The target was a molybdenum cofactor cytidylyltransferase from Cytophagales: MGLAAIVLAAGASTRMGQAKQLMMIQDEPMINRVFNLIEPLSFPIVFCVTGAHHKRICEVIPDEVGVIHNKRWSTGLGGSIQIGINHVMDRKEIDGVFLFLSDQPFILTSDLKKMVELYSANPDSCIASSYGGVPGVPAIIPRRYFSSLSKLEGSTGAKSMMTQTETNLVLFQHSRELVDIDTIEDYHSAIHFF

The starting binder was a 124-residue nanobody: EVQLVESGGGLVQPGGSLRLSCAASGRISSINTMGWYRQAPGKGRELVAGIIASSGRTGYADSVKGRFTISRDNAKNTLYLQMNSLRPEDTAVYYCAFEIEMTYNGIEYSKVYWGQGTLVTVSS

The predicted pose of the binder on its target:
Amino acid sequence: MGLAAIVLAAGASTRMGQAKQLMMIQDEPMINRVFNLIEPLSFPIVFCVTGAHHKRICEVIPDEVGVIHNKRWSTGLGGSIQIGINHVMDRKEIDGVFLFLSDQPFILTSDLKKMVELYSANPDSCIASSYGGVPGVPAIIPRRYFSSLSKLEGSTGAKSMMTQTETNLVLFQHSRELVDIDTIEDYHSAIHFF
Amino acid sequence: EVQLVESGGGLVQPGGSLRLSCAASGRISSINTMGWYRQAPGKGRELVAGIIASSGRTGYADSVKGRFTISRDNAKNTLYLQMNSLRPEDTAVYYCAFEIEMTYNGIEYSKVYWGQGTLVTVSS
Repeated sequence: MGLAAIVLAAGASTRMGQAKQLMMIQDEPMINRVFNLIEPLSFPIVFCVTGAHHKRICEVIPDEVGVIHNKRWSTGLGGSIQIGINHVMDRKEIDGVFLFLSDQPFILTSDLKKMVELYSANPDSCIASSYGGVPGVPAIIPRRYFSSLSKLEGSTGAKSMMTQTETNLVLFQHSRELVDIDTIEDYHSAIHFF
Repeated sequence: EVQLVESGGGLVQPGGSLRLSCAASGRISSINTMGWYRQAPGKGRELVAGIIASSGRTGYADSVKGRFTISRDNAKNTLYLQMNSLRPEDTAVYYCAFEIEMTYNGIEYSKVYWGQGTLVTVSS
């Protein structure tokens, strides 16, 4: 029984006229730094959901990483999550997914290990990253919520599922402030509650 | 285990008032935040108002500022929402939520508990 790691990389991310997840950080693409920081967790399944930049991403990511192309990437993040969940839905050895964004290269592997430990102690709960008290990705989502994720559409992300009243939710405080411009802006512009 | 019970919902005419209550019971360690949320038919859940327990600082959604007041009774672990000048667009199921601080093997985290919801209908 284990976690499938899903790196969400389908978006166009056209900031500054280039794919954000392919921008170089110290001589390697940003998305590869994400794969490097999750590699020590030894997930039984690691794959990437691609979209707008499918061919370029396939050229740079490690060969052992599975790839699923979301041809409908332009409809939003919800479809990419749905595709990722459907890939693992029938794999009985997988008891949850660990969702990652392709553009968060500065998350600490030690914090991800703590999230896995919290999940082991709370196997019926989503373990979400706290953005000033607001749940976000990286997040561990147990199999019991896969059907809810498989129904996501459009721009709706995992946050909408994690904030439902029937969802058991644990928030993990990372040792670094998470670098996500939209999340940071939300944190500073409003009082954040659930 | 913590349980939250909302009360005070009902049918009210536009311009009317309601007061919602949320009573928390069970083993309550340290409360980090408390809040009221609402979900109208066909829409996502939205924050209405919240309190940061340590500072007492409150916040409100723009749509309810000046009309709604959040407050609490620390001795009873009860959260309130006074809703005045109600409008038809305030019609929703209202939920309370408490974020409670936890520690496991030195790992700091919090857990969010939700109530079952109380229906508020604003209609003439």

The site combined a target helix carrying K114, E117, L118 and A121 with a strand running from L169 to F172. The binder's CDR3 loop paired with the strand through the backbones of S110 and V112, and laid Y104, I107 and Y109 against the helix. Its framework residues R45, Y95 and W114 met the target around T163 to T165. Numbering is sequential along each chain, not an antibody scheme. All structures were modeled, so every effect on binding is a prediction, not a measurement.

The first mutant was G59→N + S110→D. In the binder, G59 of CDR2 had no lasting contact, while S110 was hydrogen-bonded, backbone to backbone, with target L171. The pair ranked far lower than the starting design, which remained the parent. No reliable pose emerged, and the contacts did not explain why, since a backbone bond need not depend on the side chain.

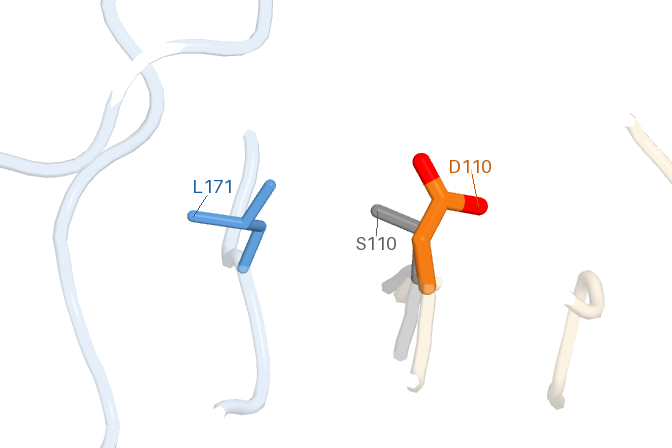
S110→D beside target L171, with the old side chain in gray, the new one in orange and the target in blue. In every panel, a dashed line is a polar contact in that particular model; the text goes by what most predictions agree on, which may be fewer bonds.

G59→A + Y109→W changed the same glycine and enlarged a CDR3 tyrosine that rested on target L118 and V170. The result was a large predicted loss, with no convincing placement of the binder. Tryptophan may have been too bulky for the space between helix and strand, though the alanine could not be cleared.

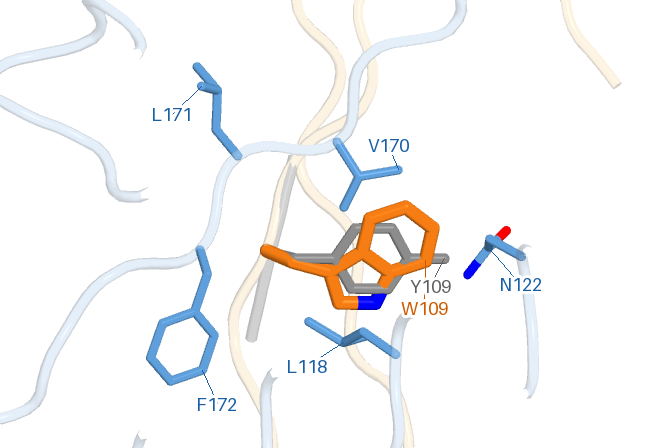
Y109→W among target L118, N122, V170 and F172.

In N105→S + I107→L, the binder's asparagine had hydrogen-bonded to target E117, and its isoleucine had nestled among target K114, E117, L118 and F172. Computed binding went down sharply, and the pose became uncertain. Serine might have fallen short of the glutamate, or leucine's different branching might have spoiled the fit.

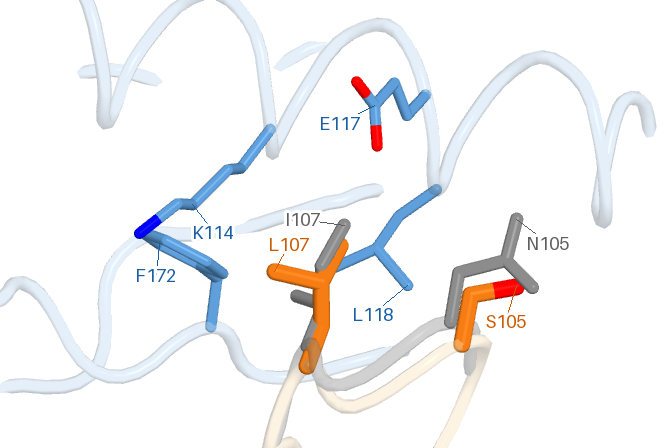
N105→S + I107→L with target K114, E117, L118 and F172.

Y109→W + K111→S replaced the tyrosine lying on target L118 and V170, along with a CDR3 lysine that grazed target L169. It was predicted to be very harmful. Again no dependable complex formed, adding to the suspicion that the larger ring did not fit.

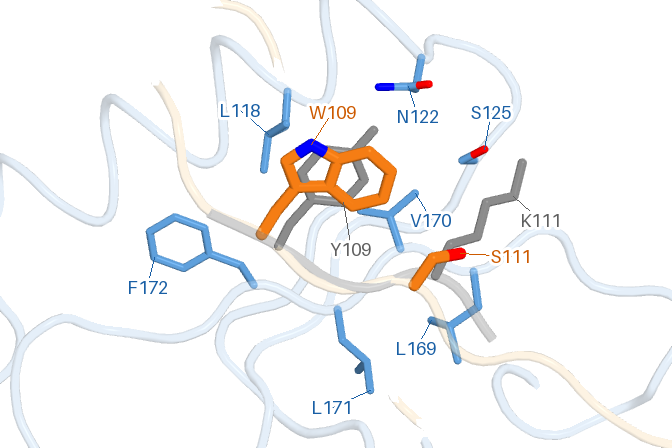
Y109→W + K111→S near target L118, N122, L169 and V170.

T58→V + G59→I altered neighboring CDR2 residues, neither in regular contact with the target. This was predicted to be harmless but no improvement, so the parent was kept. The new side chains found no lasting partners either, which probably explained the tie.

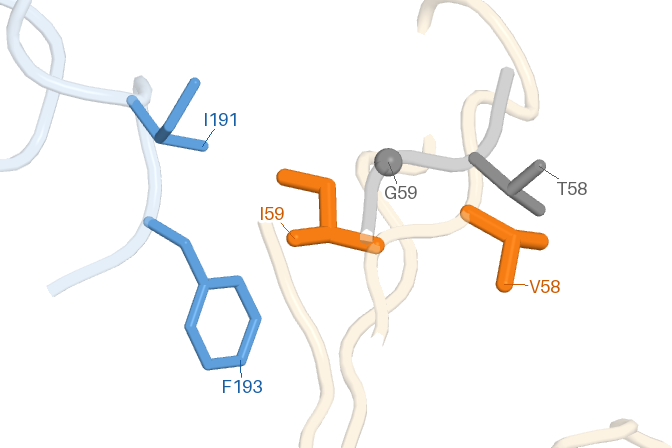
T58→V + G59→I with target I191 and F193.

E108→F + S110→F put aromatic rings into CDR3, where E108 had brushed target F172 and Q173 and S110 had paired with target L171. The mutant ranked far below the parent and had no trustworthy pose. Such large rings may have crowded the strand pairing.

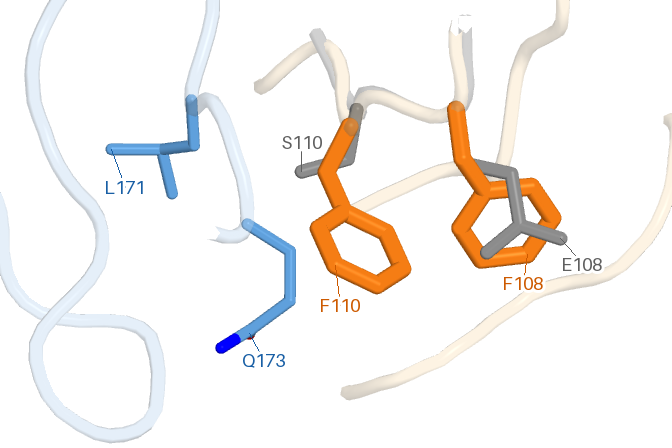
E108→F + S110→F beside target L171 and Q173.

Next came G50→D + Y109→W, at a CDR2 glycine with no consistent contact and the tyrosine touching target L118 and V170. Computed binding dropped steeply, leaving no clear pose. Tryptophan had now fared badly with three different partners, making it the likely cause, although it was never tested alone.

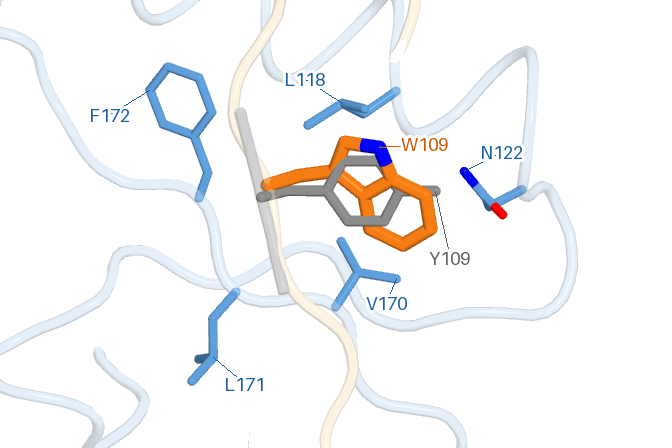
Y109→W with target L118, N122 and V170 to F172.

G59→N + E99→Q + M102→Y changed a CDR3 glutamate that lay against target L171, plus positions in CDR2 and CDR3 that had no stable contact. This was a predicted gain, and the mutant became the parent. Q99 lightly touched target G133 and L171, N59 skimmed target H192, and Y102 stayed free, while binder K111 gained contact with target V170. Removing a charge beside a leucine may have helped, but no substitution could be credited individually.

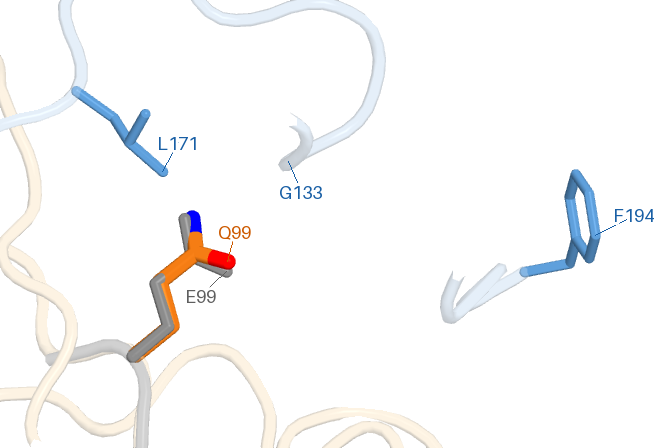
E99→Q near target G133, L171 and F194.

G50→I + K111→Q replaced a glycine that now grazed target F193 and the lysine resting on target V170. It ranked lower than the new parent. Q111 still touched V170, but I50 had no persistent contact, hinting that a bulky side chain there did not suit the approach to F193.

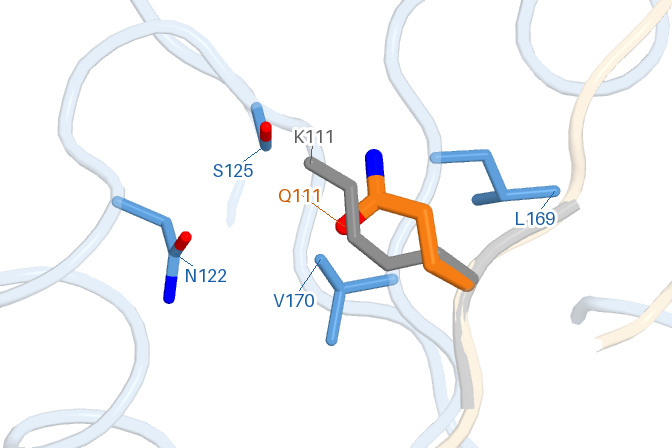
K111→Q with target N122, S125, L169 and V170.

In T33→V + R57→A, the CDR1 threonine had leaned on target F193, while the CDR2 arginine had no regular partner. Computed binding went up, and both substitutions were carried forward. V33 kept the contact with F193, and binder framework residue L47 joined it. Valine resembles threonine with a methyl in place of the hydroxyl, which plausibly suited the aromatic ring, though removing the arginine may also have mattered.

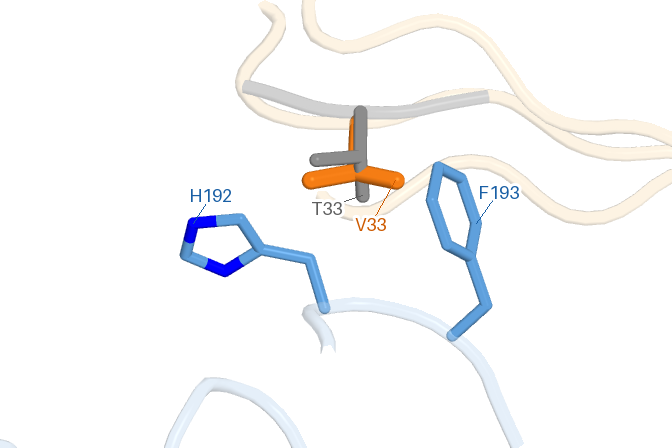
T33→V beside target H192 and F193.

E108→P + S110→K revisited the glutamate at the edge of target F172 and Q173 and the serine paired with target L171. It was predicted to destabilize the complex severely, and the binder could not be placed reliably. Proline restricts the backbone and may have distorted CDR3 near the strand, but the lysine could also have contributed.

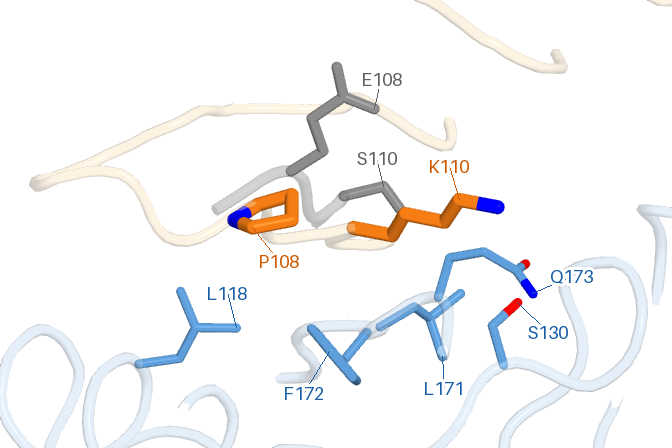
E108→P + S110→K laid onto the parent's pose, near target L171, F172 and Q173.

Y104→L + S110→D changed a tyrosine lying across target E117, L118 and A121, together with the serine bonded to target L171. The pair was predicted to be helpful and became the parent. L104 retained L118 and A121, while D110 kept the backbone bond and also pressed against L171. Binder I52 traded target H192 for I191, and binder Y37 lost a hydrogen bond to the backbone of target F194. Leucine seemed sufficient for the helix's nonpolar patch. Both substitutions from the first mutant were now in the parent, suggesting that their effects depended on the surrounding sequence.

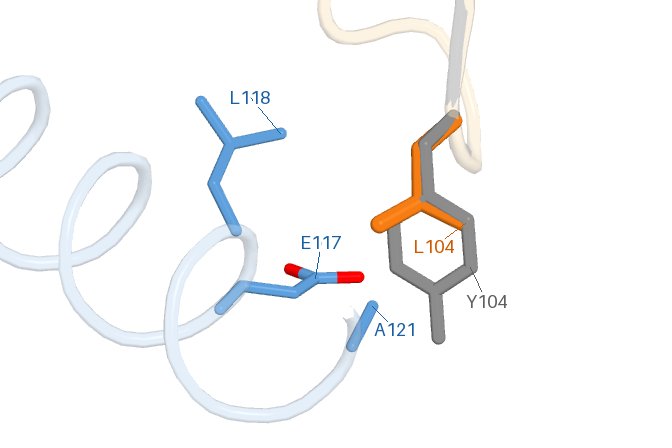
Y104→L against target E117, L118 and A121.

Q99→L + V112→M replaced a glutamine that by now hydrogen-bonded to the backbone of target G133, and a valine that paired with target L169 and touched L169, L171 and F194. The predicted loss was large. L99 contacted G133 and L171 without the hydrogen bond, and M112 held only L169. Binder V33 and L47 also let go of target F193, and binder Y37 of target F194. Either change may have loosened the hold on the target's C-terminal tail.

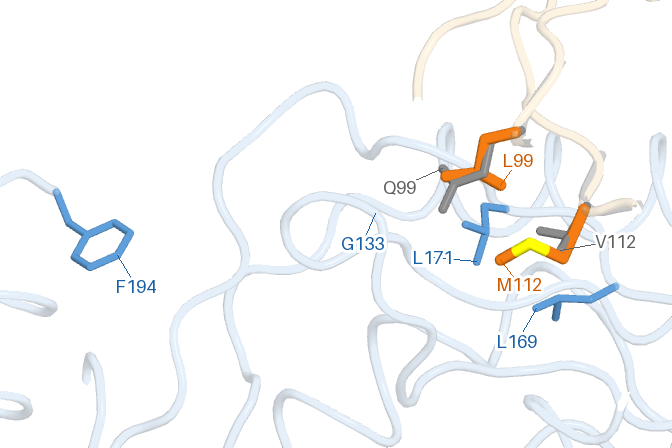
Q99→L + V112→M with target G133, L169, L171 and F194.

I52→V + I107→D + D110→I spanned the site: binder I52 had touched target I191 and F193, I107 the helix and target F172, and D110 target L171. The mutant ranked far lower. D107 formed a salt bridge with target K114 but left E117, L118 and F172, and V52 lost the tail. I110 preserved the strand contacts and binder R45 gained target T165, but the hydrogen bonds from binder Q99 and N105 disappeared. A salt bridge was probably poor compensation for lost hydrophobic packing.

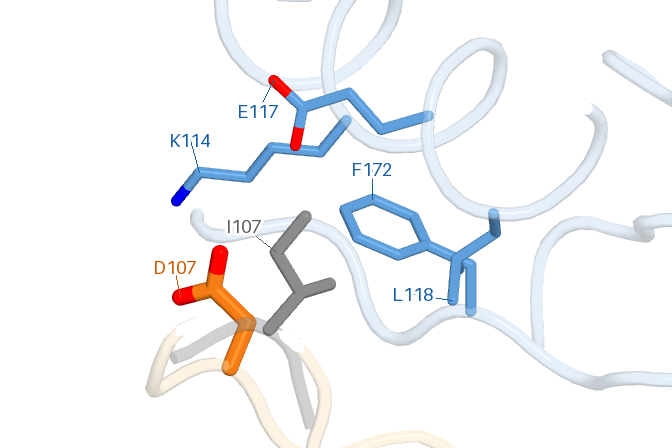
I107→D among target K114, E117, L118 and F172.

N59→G + V112→I removed an asparagine that had settled against target F193 and enlarged the valine touching target L169, L171 and F194. Computed binding fell a long way. I112 kept the strand contacts but not F194, and G59 had no lasting partner. Binder I52 lost the tail and Q99 its hydrogen bond, although R45 gained target T165. As with methionine, a larger residue at 112 accompanied a looser tail, though losing N59 could equally have been responsible.

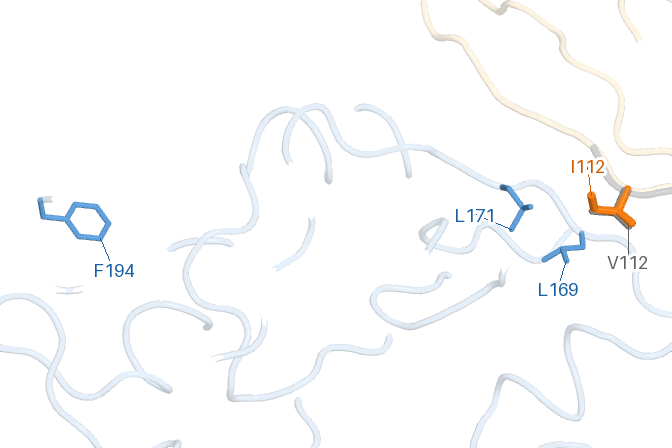
V112→I beside target L169, L171 and F194.

N59→L + L104→I + I107→F changed the binder residues touching, respectively, target F193, target L118 and A121, and the hollow between the helix and target F172. The combination was predicted to be strongly destabilizing and gave no credible pose. Phenylalanine may have overfilled the hollow, but the changes could not be separated.

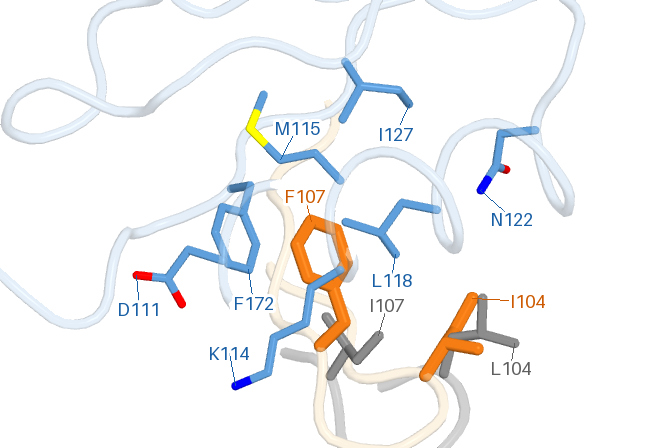
L104→I + I107→F laid onto the parent's pose, near target K114, M115, L118 and F172.

G50→E + I107→L replaced the glycine grazing target F193 and the isoleucine seated among target K114, E117, L118 and F172. It ranked far below the parent, without a well-defined complex. A charge beside F193 may have been costly, and leucine may again have been a poor match for isoleucine's shape.

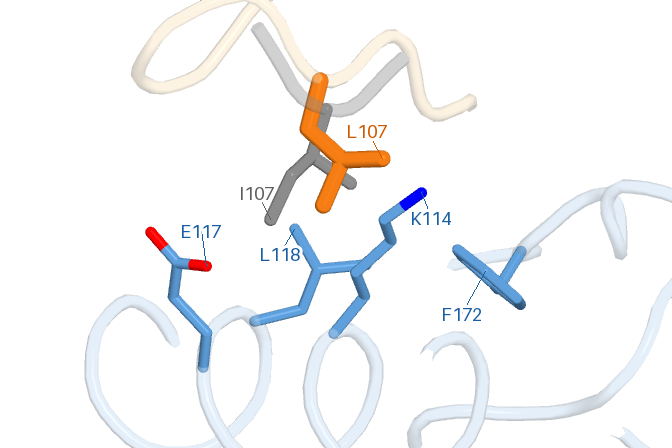
I107→L with target K114, E117, L118 and F172.

The best design overall carried T33→V + R57→A + G59→N + E99→Q + M102→Y + Y104→L + S110→D. It ranked far higher than the start, and its interface was predicted with confidence.

Its sequence was: EVQLVESGGGLVQPGGSLRLSCAASGRISSINVMGWYRQAPGKGRELVAGIIASSGATNYADSVKGRFTISRDNAKNTLYLQMNSLRPEDTAVYYCAFQIEYTLNGIEYDKVYWGQGTLVTVSS

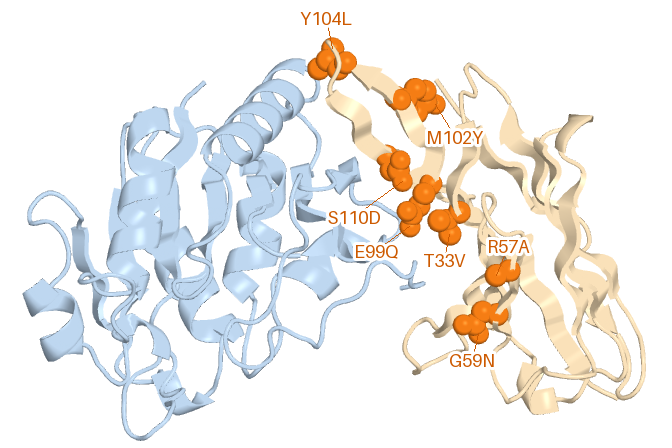
The final complex, with the target in pale blue, the binder in pale orange and the substituted side chains as orange spheres.

For this target, the predictions favored a CDR3 that held strand and helix together. Binder positions 110 and 112 supplied backbone bonds to target L171 and L169, with serine or, in a suitable background, aspartate at 110 and a compact valine at 112. Binder L104, I107 and Y109 covered the nonpolar surface around target L118, while the amides of binder N105 and Q99 hydrogen-bonded to target E117 and the backbone of target G133. Framework residues R45, Y95 and W114 anchored the binder near target T163 and T165.

The predictions also favored a largely hydrophobic cradle for the target's tail, with binder V33, L47, I52 and N59 around F193, and binder Y37, V112 and W114 against F194. They argued against replacing the binder's I107, enlarging Y109 or V112, adding bulk or charge at G50, or putting phenylalanines or a proline and lysine at 108 and 110. All of these substitutions were tested in combination, so each warning was an inference, best supported where a position recurred with different partners.